The starting design is a 63-residue minibinder made of two helices joined by a loop. It lies against the helices of its target, prefoldin subunit beta from a Thermoprotei archaeon, and reaches a loop near the target's N-terminus.

Target: MSTTIDLRNLPPHLQAEIGRLQQLQEQLQMLIMRRQQWENELREIESAISELEKISENTPVYKIAGPILVASTRDKALQDLKERREIVELHIKTLSRQESLLRKQIEELSKKVSEELSRLRQQAQQTAG

Starting design: MSRRKKKKSKKIQKKLKQIAKQLQEEIEFFQKNGPGDPAALAALLEKIMEFIEFIIEFLKLVA

Predicted starting complex, target first:
Amino acid sequence: MSTTIDLRNLPPHLQAEIGRLQQLQEQLQMLIMRRQQWENELREIESAISELEKISENTPVYKIAGPILVASTRDKALQDLKERREIVELHIKTLSRQESLLRKQIEELSKKVSEELSRLRQQAQQTAG
Amino acid sequence: MSRRKKKKSKKIQKKLKQIAKQLQEEIEFFQKNGPGDPAALAALLEKIMEFIEFIIEFLKLVA
Repeated sequence: MSTTIDLRNLPPHLQAEIGRLQQLQEQLQMLIMRRQQWENELREIESAISELEKISENTPVYKIAGPILVASTRDKALQDLKERREIVELHIKTLSRQESLLRKQIEELSKKVSEELSRLRQQAQQTAG
Repeated sequence: MSRRKKKKSKKIQKKLKQIAKQLQEEIEFFQKNGPGDPAALAALLEKIMEFIEFIIEFLKLVA
């Protein structure tokens, strides 16, 4: 493909690539935010498990069910939290894989655009002189 | 990921959103006022390169 410069305009394919890069970056930021929300829940789950392991099996515990508290047992709460932990860990793992793939796409497109910009800037300076 | 890295990541994410918005405005301004001016094109290309460098910096931080 010819690398002919149009010194009067930004090339249309470069405009499209910048737009795509902006879109991918926004998608990555959203994935990171979602993963951080799951990580916050994971920390809460792990804290609750740690506290429940310190109390006797006869200590009454309660779980939140919408606007009410429902009585439960220490062992049932531990089982429920450990099951929830597995689900949350899977969400984090899935989002981390999606982030990794998106990072590679952004890195590749960023390198391509950076190289194209360098050539255009160089050619523009040469023809201006 | 440590708390310091998470704080830096959030600050850089916010800065990236600001830079992306500013770049969009610079592109629109160029399309209206700068076509046909090599100096204006060169200035816009430098802004786009700065945006890409910041993205790369962000990717290194969250890797």

The binder's second helix makes most of the contacts. Its L45, I48, M49, I52, I55, F58, L59 and V62 line a largely hydrophobic strip that includes the target's L10, I18, L21, L28, I32, I106, V113, L117 and L120, and its E46 forms a salt bridge with the target's R121. The first helix adds contacts with the target's Q25 and Q29.

None of these binders has been made or tested, so every structure and every effect on binding is a prediction. Each design is built from the current lead, the best design up to that point, and compared with it.

## Design 1: position 58

The first swap is F to Y at position 58, near the end of the binder's second helix, where the phenylalanine rests against the target's L28 and I32. The design ranks higher and becomes the current lead.

Y58 keeps I32 and now lies against the target's Q25 and Q29, while the binder's F51 picks up the target's L21. Tyrosine probably suits this mixed surface because it offers a ring to the hydrophobic side and a polar tip to the glutamines.

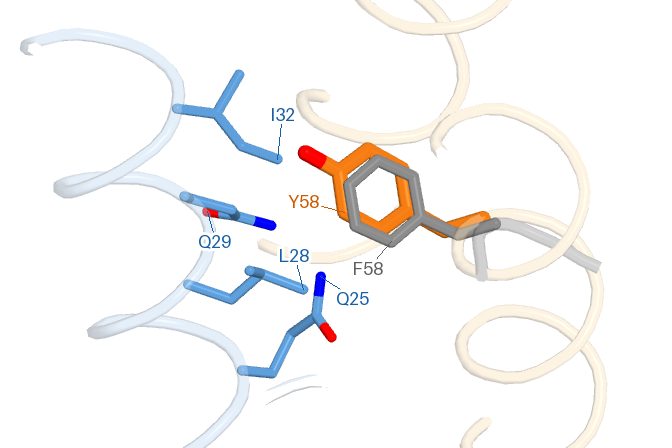
F to Y at position 58 beside the target's Q25, L28, Q29 and I32, with the old side chain in gray, the new one in orange and target residues in blue. Dashes in these pictures mark polar contacts in a single prediction; a bond that most other predictions lack is treated as absent in the text.

## Design 2: positions 23, 52 and 58

Three swaps come together: L to V at position 23, I to Y at position 52 and Y to R at position 58. In the first helix, L23 only grazes the target's I18. In the second, I52 sits against the target's V113, and Y58 covers its Q25, Q29 and I32.

The predicted effect is strongly negative, and the lead stays. The binder no longer has a reliable placement, so there are no new contacts to read. Crowding at 52 and the lost ring at 58 are both plausible causes, but they cannot be separated.

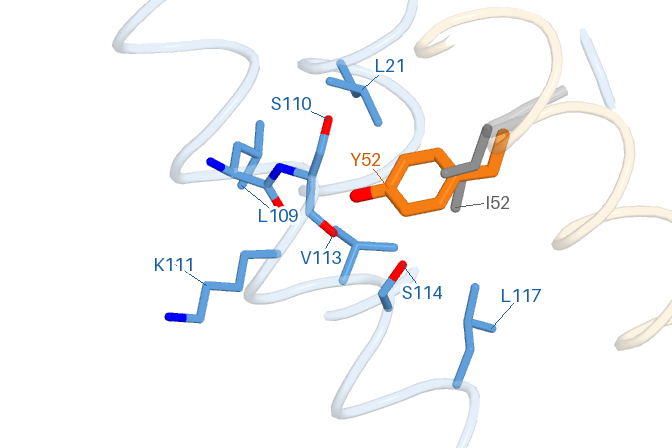
I to Y at position 52, shown with target residues including L21, S110, V113, S114 and L117.

## Design 3: position 46

E to Q at position 46 changes the second-helix glutamate that pairs with the target's R121. This design ranks lower and is dropped.

Where it would sit on the target is uncertain. Glutamine has nearly the shape of glutamate but no charge, which suggests that an acid near R121 helps hold the binder in place.

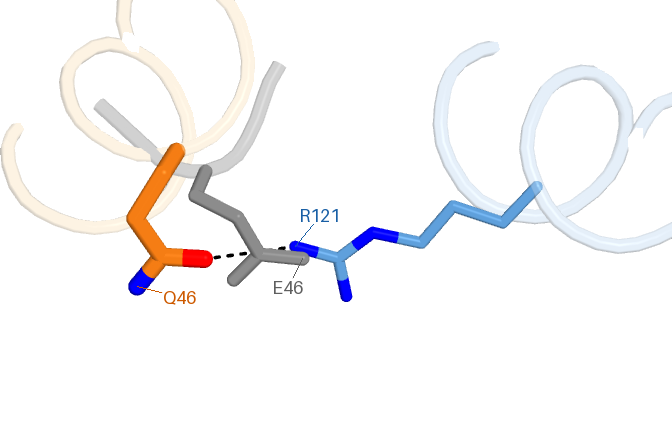
E to Q at position 46, with the target's R121.

## Design 4: position 58

Next comes Y to L at position 58, replacing the ring that meets the target's Q25, Q29 and I32. The swap is expected to hurt badly, so the tyrosine stays.

The modelling finds no convincing way to dock this variant. Hydrophobic character alone seems insufficient here, perhaps because leucine lacks the reach and flat face of an aromatic ring.

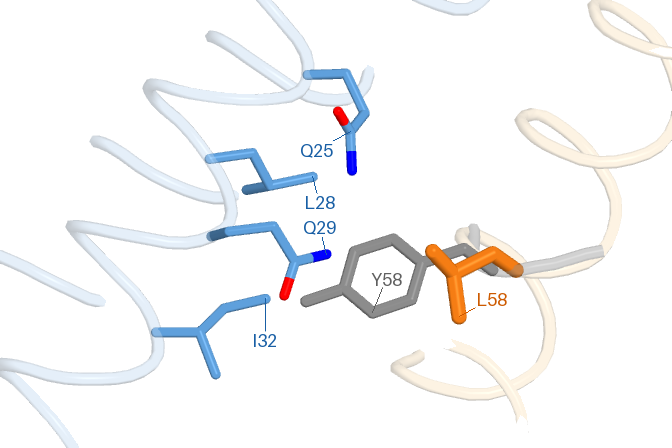
Y to L at position 58, with the target's Q25, L28, Q29 and I32.

## Design 5: positions 20, 46 and 49

This design combines A to T at position 20, E to Y at position 46 and M to L at position 49. The first helix's A20 brushes the target's Q22, E46 pairs with its R121, and M49 leans on its L117.

It ranks far lower and is set aside, with no trustworthy bound arrangement. Losing the acid at 46 fits the result of design 3, though either of the other swaps could share the blame.

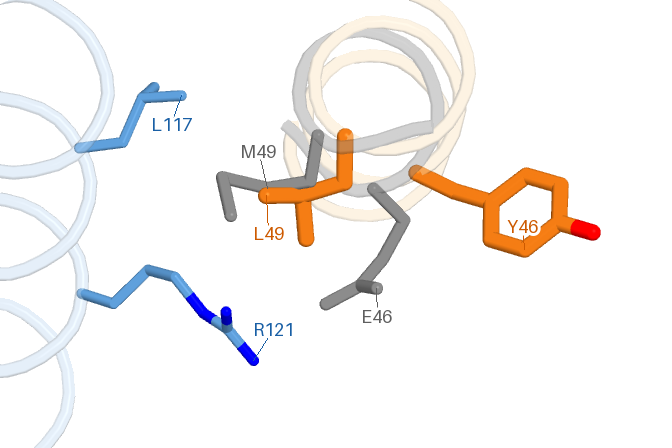
M to L at position 49 and E to Y at position 46, laid onto the earlier design's pose beside the target's L117 and R121.

## Design 6: position 49

M to E at position 49 puts a charge where the second helix rests on the target's L117. The predicted effect is positive, and this is the new lead.

E49 still touches L117 and also forms a salt bridge with the target's R121. Glutamate likely works because its carbon stem can cover the leucine while its tip reaches the arginine. The binder's E46 gives up its own bridge, so R121 has changed partners. Elsewhere, the binder's I27 gains the target's L10 and Y58 gains L28, while L41 loses N9 and F51 loses L21.

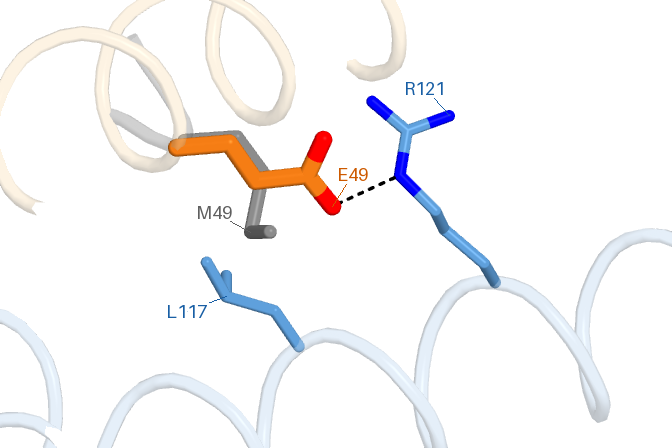
M to E at position 49, with the target's L117 and R121.

## Design 7: position 55

I to V at position 55 shortens a second-helix side chain that sits against the target's L21. The design ranks lower, and the isoleucine is kept.

V55 makes only faint contact with the target's I106 and S110. The binder's F51 regains L21, apparently without making up the loss. Isoleucine's extra carbon seems to be needed to reach across the interface.

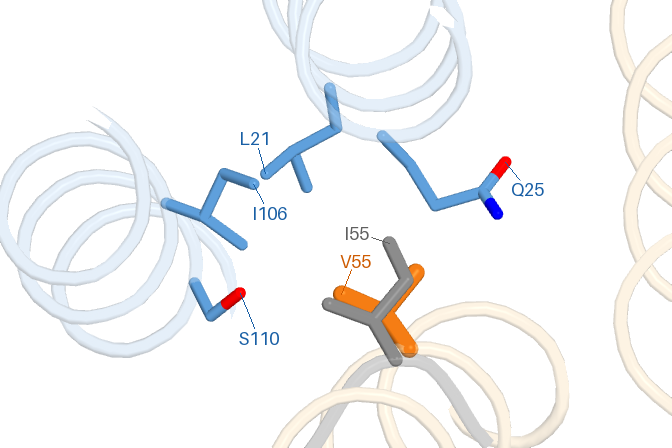
I to V at position 55, with the target's L21, Q25, I106 and S110.

## Design 8: positions 30, 52 and 63

The swaps are F to Q at position 30, I to F at position 52 and A to S at position 63. F30, in the first helix, skims the target's R8 and N9. I52 meets its V113, and the terminal A63 lightly touches its R103.

Together they are expected to hurt a great deal, and none is kept. The binder's position becomes uncertain. Suspicion falls on 52, the only one of the three that was firmly in contact, but this design does not isolate it.

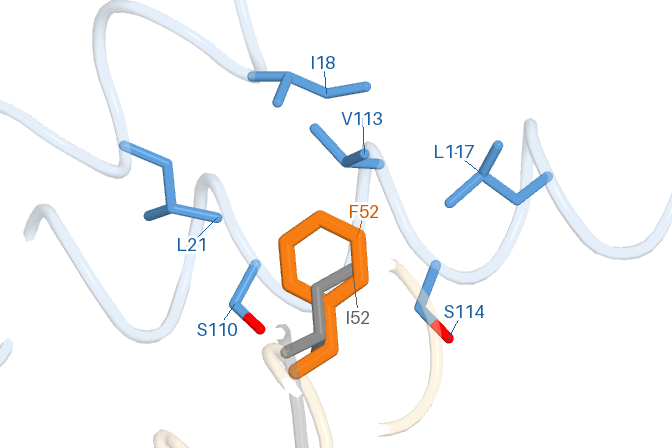
I to F at position 52, with the target's I18, L21, S110, V113, S114 and L117.

## Design 9: position 62

V to T at position 62 alters the end of the second helix, where valine touches the target's I32. This one ranks higher and takes over as the lead.

T62 holds on to I32 and hydrogen bonds to the target's R103 through both backbone and side chain. Threonine has valine's branched shape with a hydroxyl in place of a methyl, which probably lets it serve both neighbors.

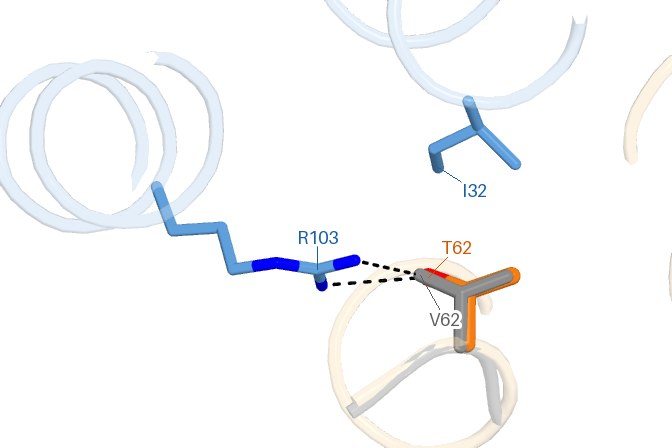
V to T at position 62, with the target's I32 and R103.

## Design 10: position 58

Y to T at position 58 replaces a ring that now spans the target's Q25, L28, Q29 and I32. The predicted effect is negative, and the lead is unchanged.

T58 only just reaches Q25 and Q29. Other contacts appear, with hydrogen bonds from the binder's S2 and G36 to the target's R43 and R8, and the binder's I56 against the target's S110. They do not seem to replace the ring's broad coverage. The contacts do not explain why threonine costs less than leucine did.

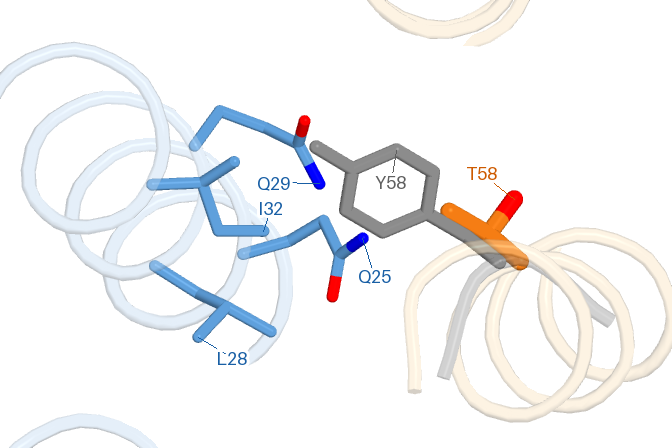
Y to T at position 58, with the target's Q25, L28, Q29 and I32.

## Design 11: positions 13, 44 and 52

Here Q to H at position 13 joins L to A at position 44 and I to F at position 52. The first helix's Q13 lies against the target's Q29, while the second helix's L44 and I52 meet its L10 and V113.

The design ranks far lower and is discarded, with no dependable model of the complex. An aromatic at 52 again accompanies a large drop, which hints at limited room. Trimming L44 could also have cost a useful hydrophobic contact.

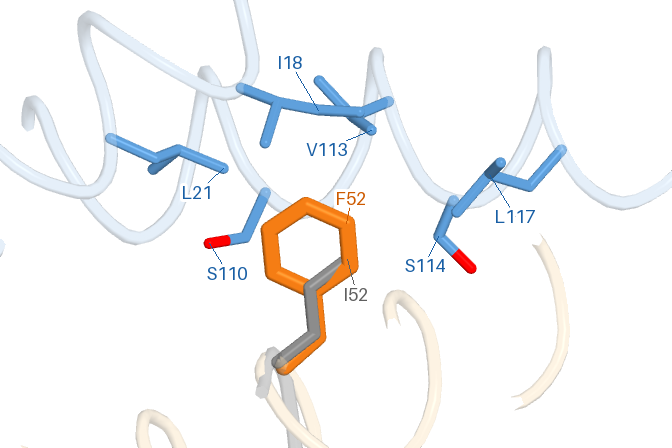
I to F at position 52, shown among the target's I18, L21, S110, V113, S114 and L117.

## Design 12: position 41

L to Y at position 41 enlarges a residue early in the second helix that brushes the target's L7 and R8. The ranking is essentially unchanged, so the leucine remains.

Y41 settles against the target's L10. This loop-facing edge appears to have room for a ring without rewarding it.

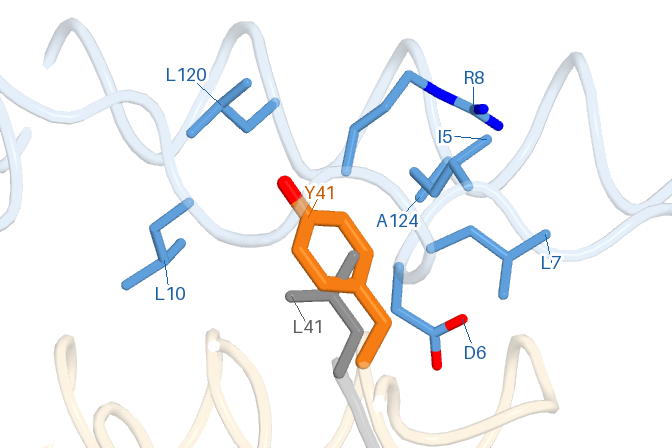
L to Y at position 41, with target residues including L7, R8, L10 and L120.

## Design 13: position 31

Q to R at position 31 changes a first-helix glutamine that hydrogen bonds to the target's Q15. The predicted effect is neutral, and the swap is not carried forward.

R31 keeps only a glancing contact with Q15. The lost hydrogen bond may simply contribute little, as is common for bonds exposed to water.

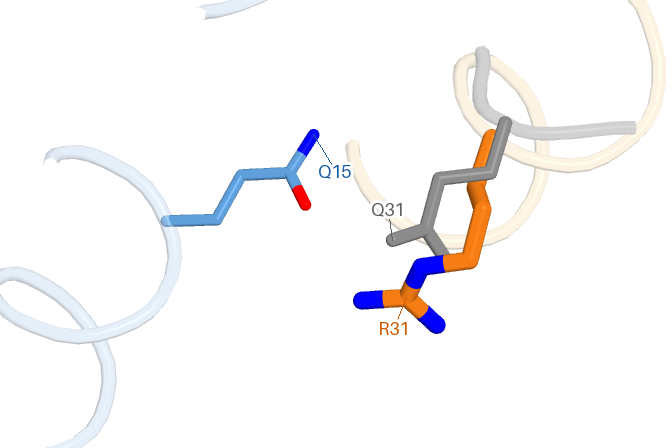
Q to R at position 31, with the target's Q15.

## Design 14: positions 20, 35 and 46

This design makes A to S at position 20, P to F at position 35 and E to D at position 46. A20 now sits against the target's Q22, P35 in the binder's loop rests on its R8, and E46 is only loosely in touch with its R121.

The combination is expected to help, and all three swaps enter the lead. S20 hydrogen bonds to Q22 through its backbone and side chain, D46 forms a salt bridge with R121, and F35 just skims the target's L7 and R8. The new polar contacts are the likeliest source of the gain, but no single swap can be credited.

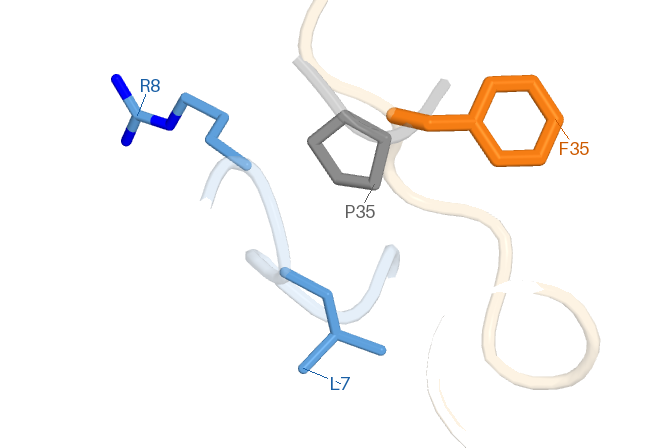
P to F at position 35, with the target's L7 and R8.

## Design 15: position 59

L to Q at position 59 replaces a second-helix leucine that lies against the target's I106 and E107 and makes a backbone hydrogen bond to its R103. The design ranks about level with the lead, which keeps its leucine.

Q59 retains the backbone bond and shifts its side-chain contacts to the target's L28 and R103. One set of contacts seems to be traded for another of similar value.

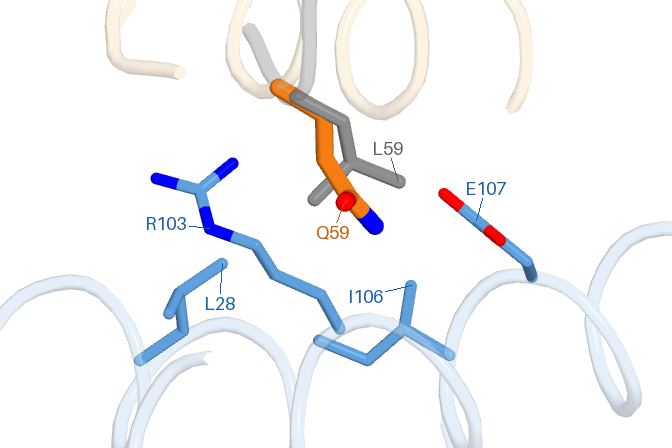
L to Q at position 59, with the target's L28, R103, I106 and E107.

## Design 16: position 41

L to Y at position 41 returns, this time in a lead where the leucine sits against the target's L7. It is expected neither to help nor to hurt, and it is left out.

Y41 keeps the L7 contact, and the binder's L45 gains a backbone hydrogen bond to the target's R121. As before, the site appears to accept either side chain.

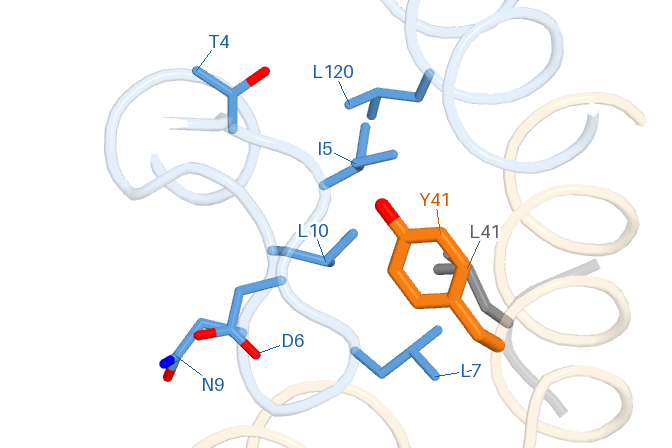
L to Y at position 41, with target residues including I5, L7, N9, L10 and L120.

## What this target wants

The best design overall is design 14, which ranks far higher than the start and has a confidently predicted interface. It differs from the start at S20, F35, D46, E49, Y58 and T62.

Final design: MSRRKKKKSKKIQKKLKQISKQLQEEIEFFQKNGFGDPAALAALLDKIEEFIEFIIEYLKLTA

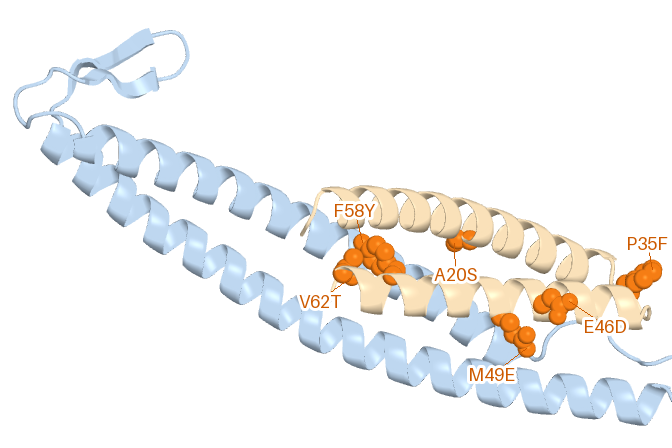
The whole final complex, with the target in pale blue, the binder in pale orange and the side chains that differ from the start as orange spheres.

The predictions favor a hydrophobic stripe along the binder's second helix. L45 and I48, neither of which was varied, cover the target's L10, I18, L117 and L120, while I52 meets its V113 and I55 reaches its L21. Position 58 does best with an aromatic ring, preferably tyrosine, across the target's Q25, L28, Q29 and I32.

Around that stripe, they favor polar side chains with a partner in reach: acids at 46 and 49 for the target's R121, and threonine at 62 for its R103. Serine at 20 fits the target's Q22, though it was only tried with other swaps. Positions 31, 41 and 59 tolerate the alternatives tried.

The changes to avoid, according to these predictions, are removing the ring at 58, shortening 55 and leaving R121 without an acidic partner. Aromatics at 52 also look risky, although they never appeared alone.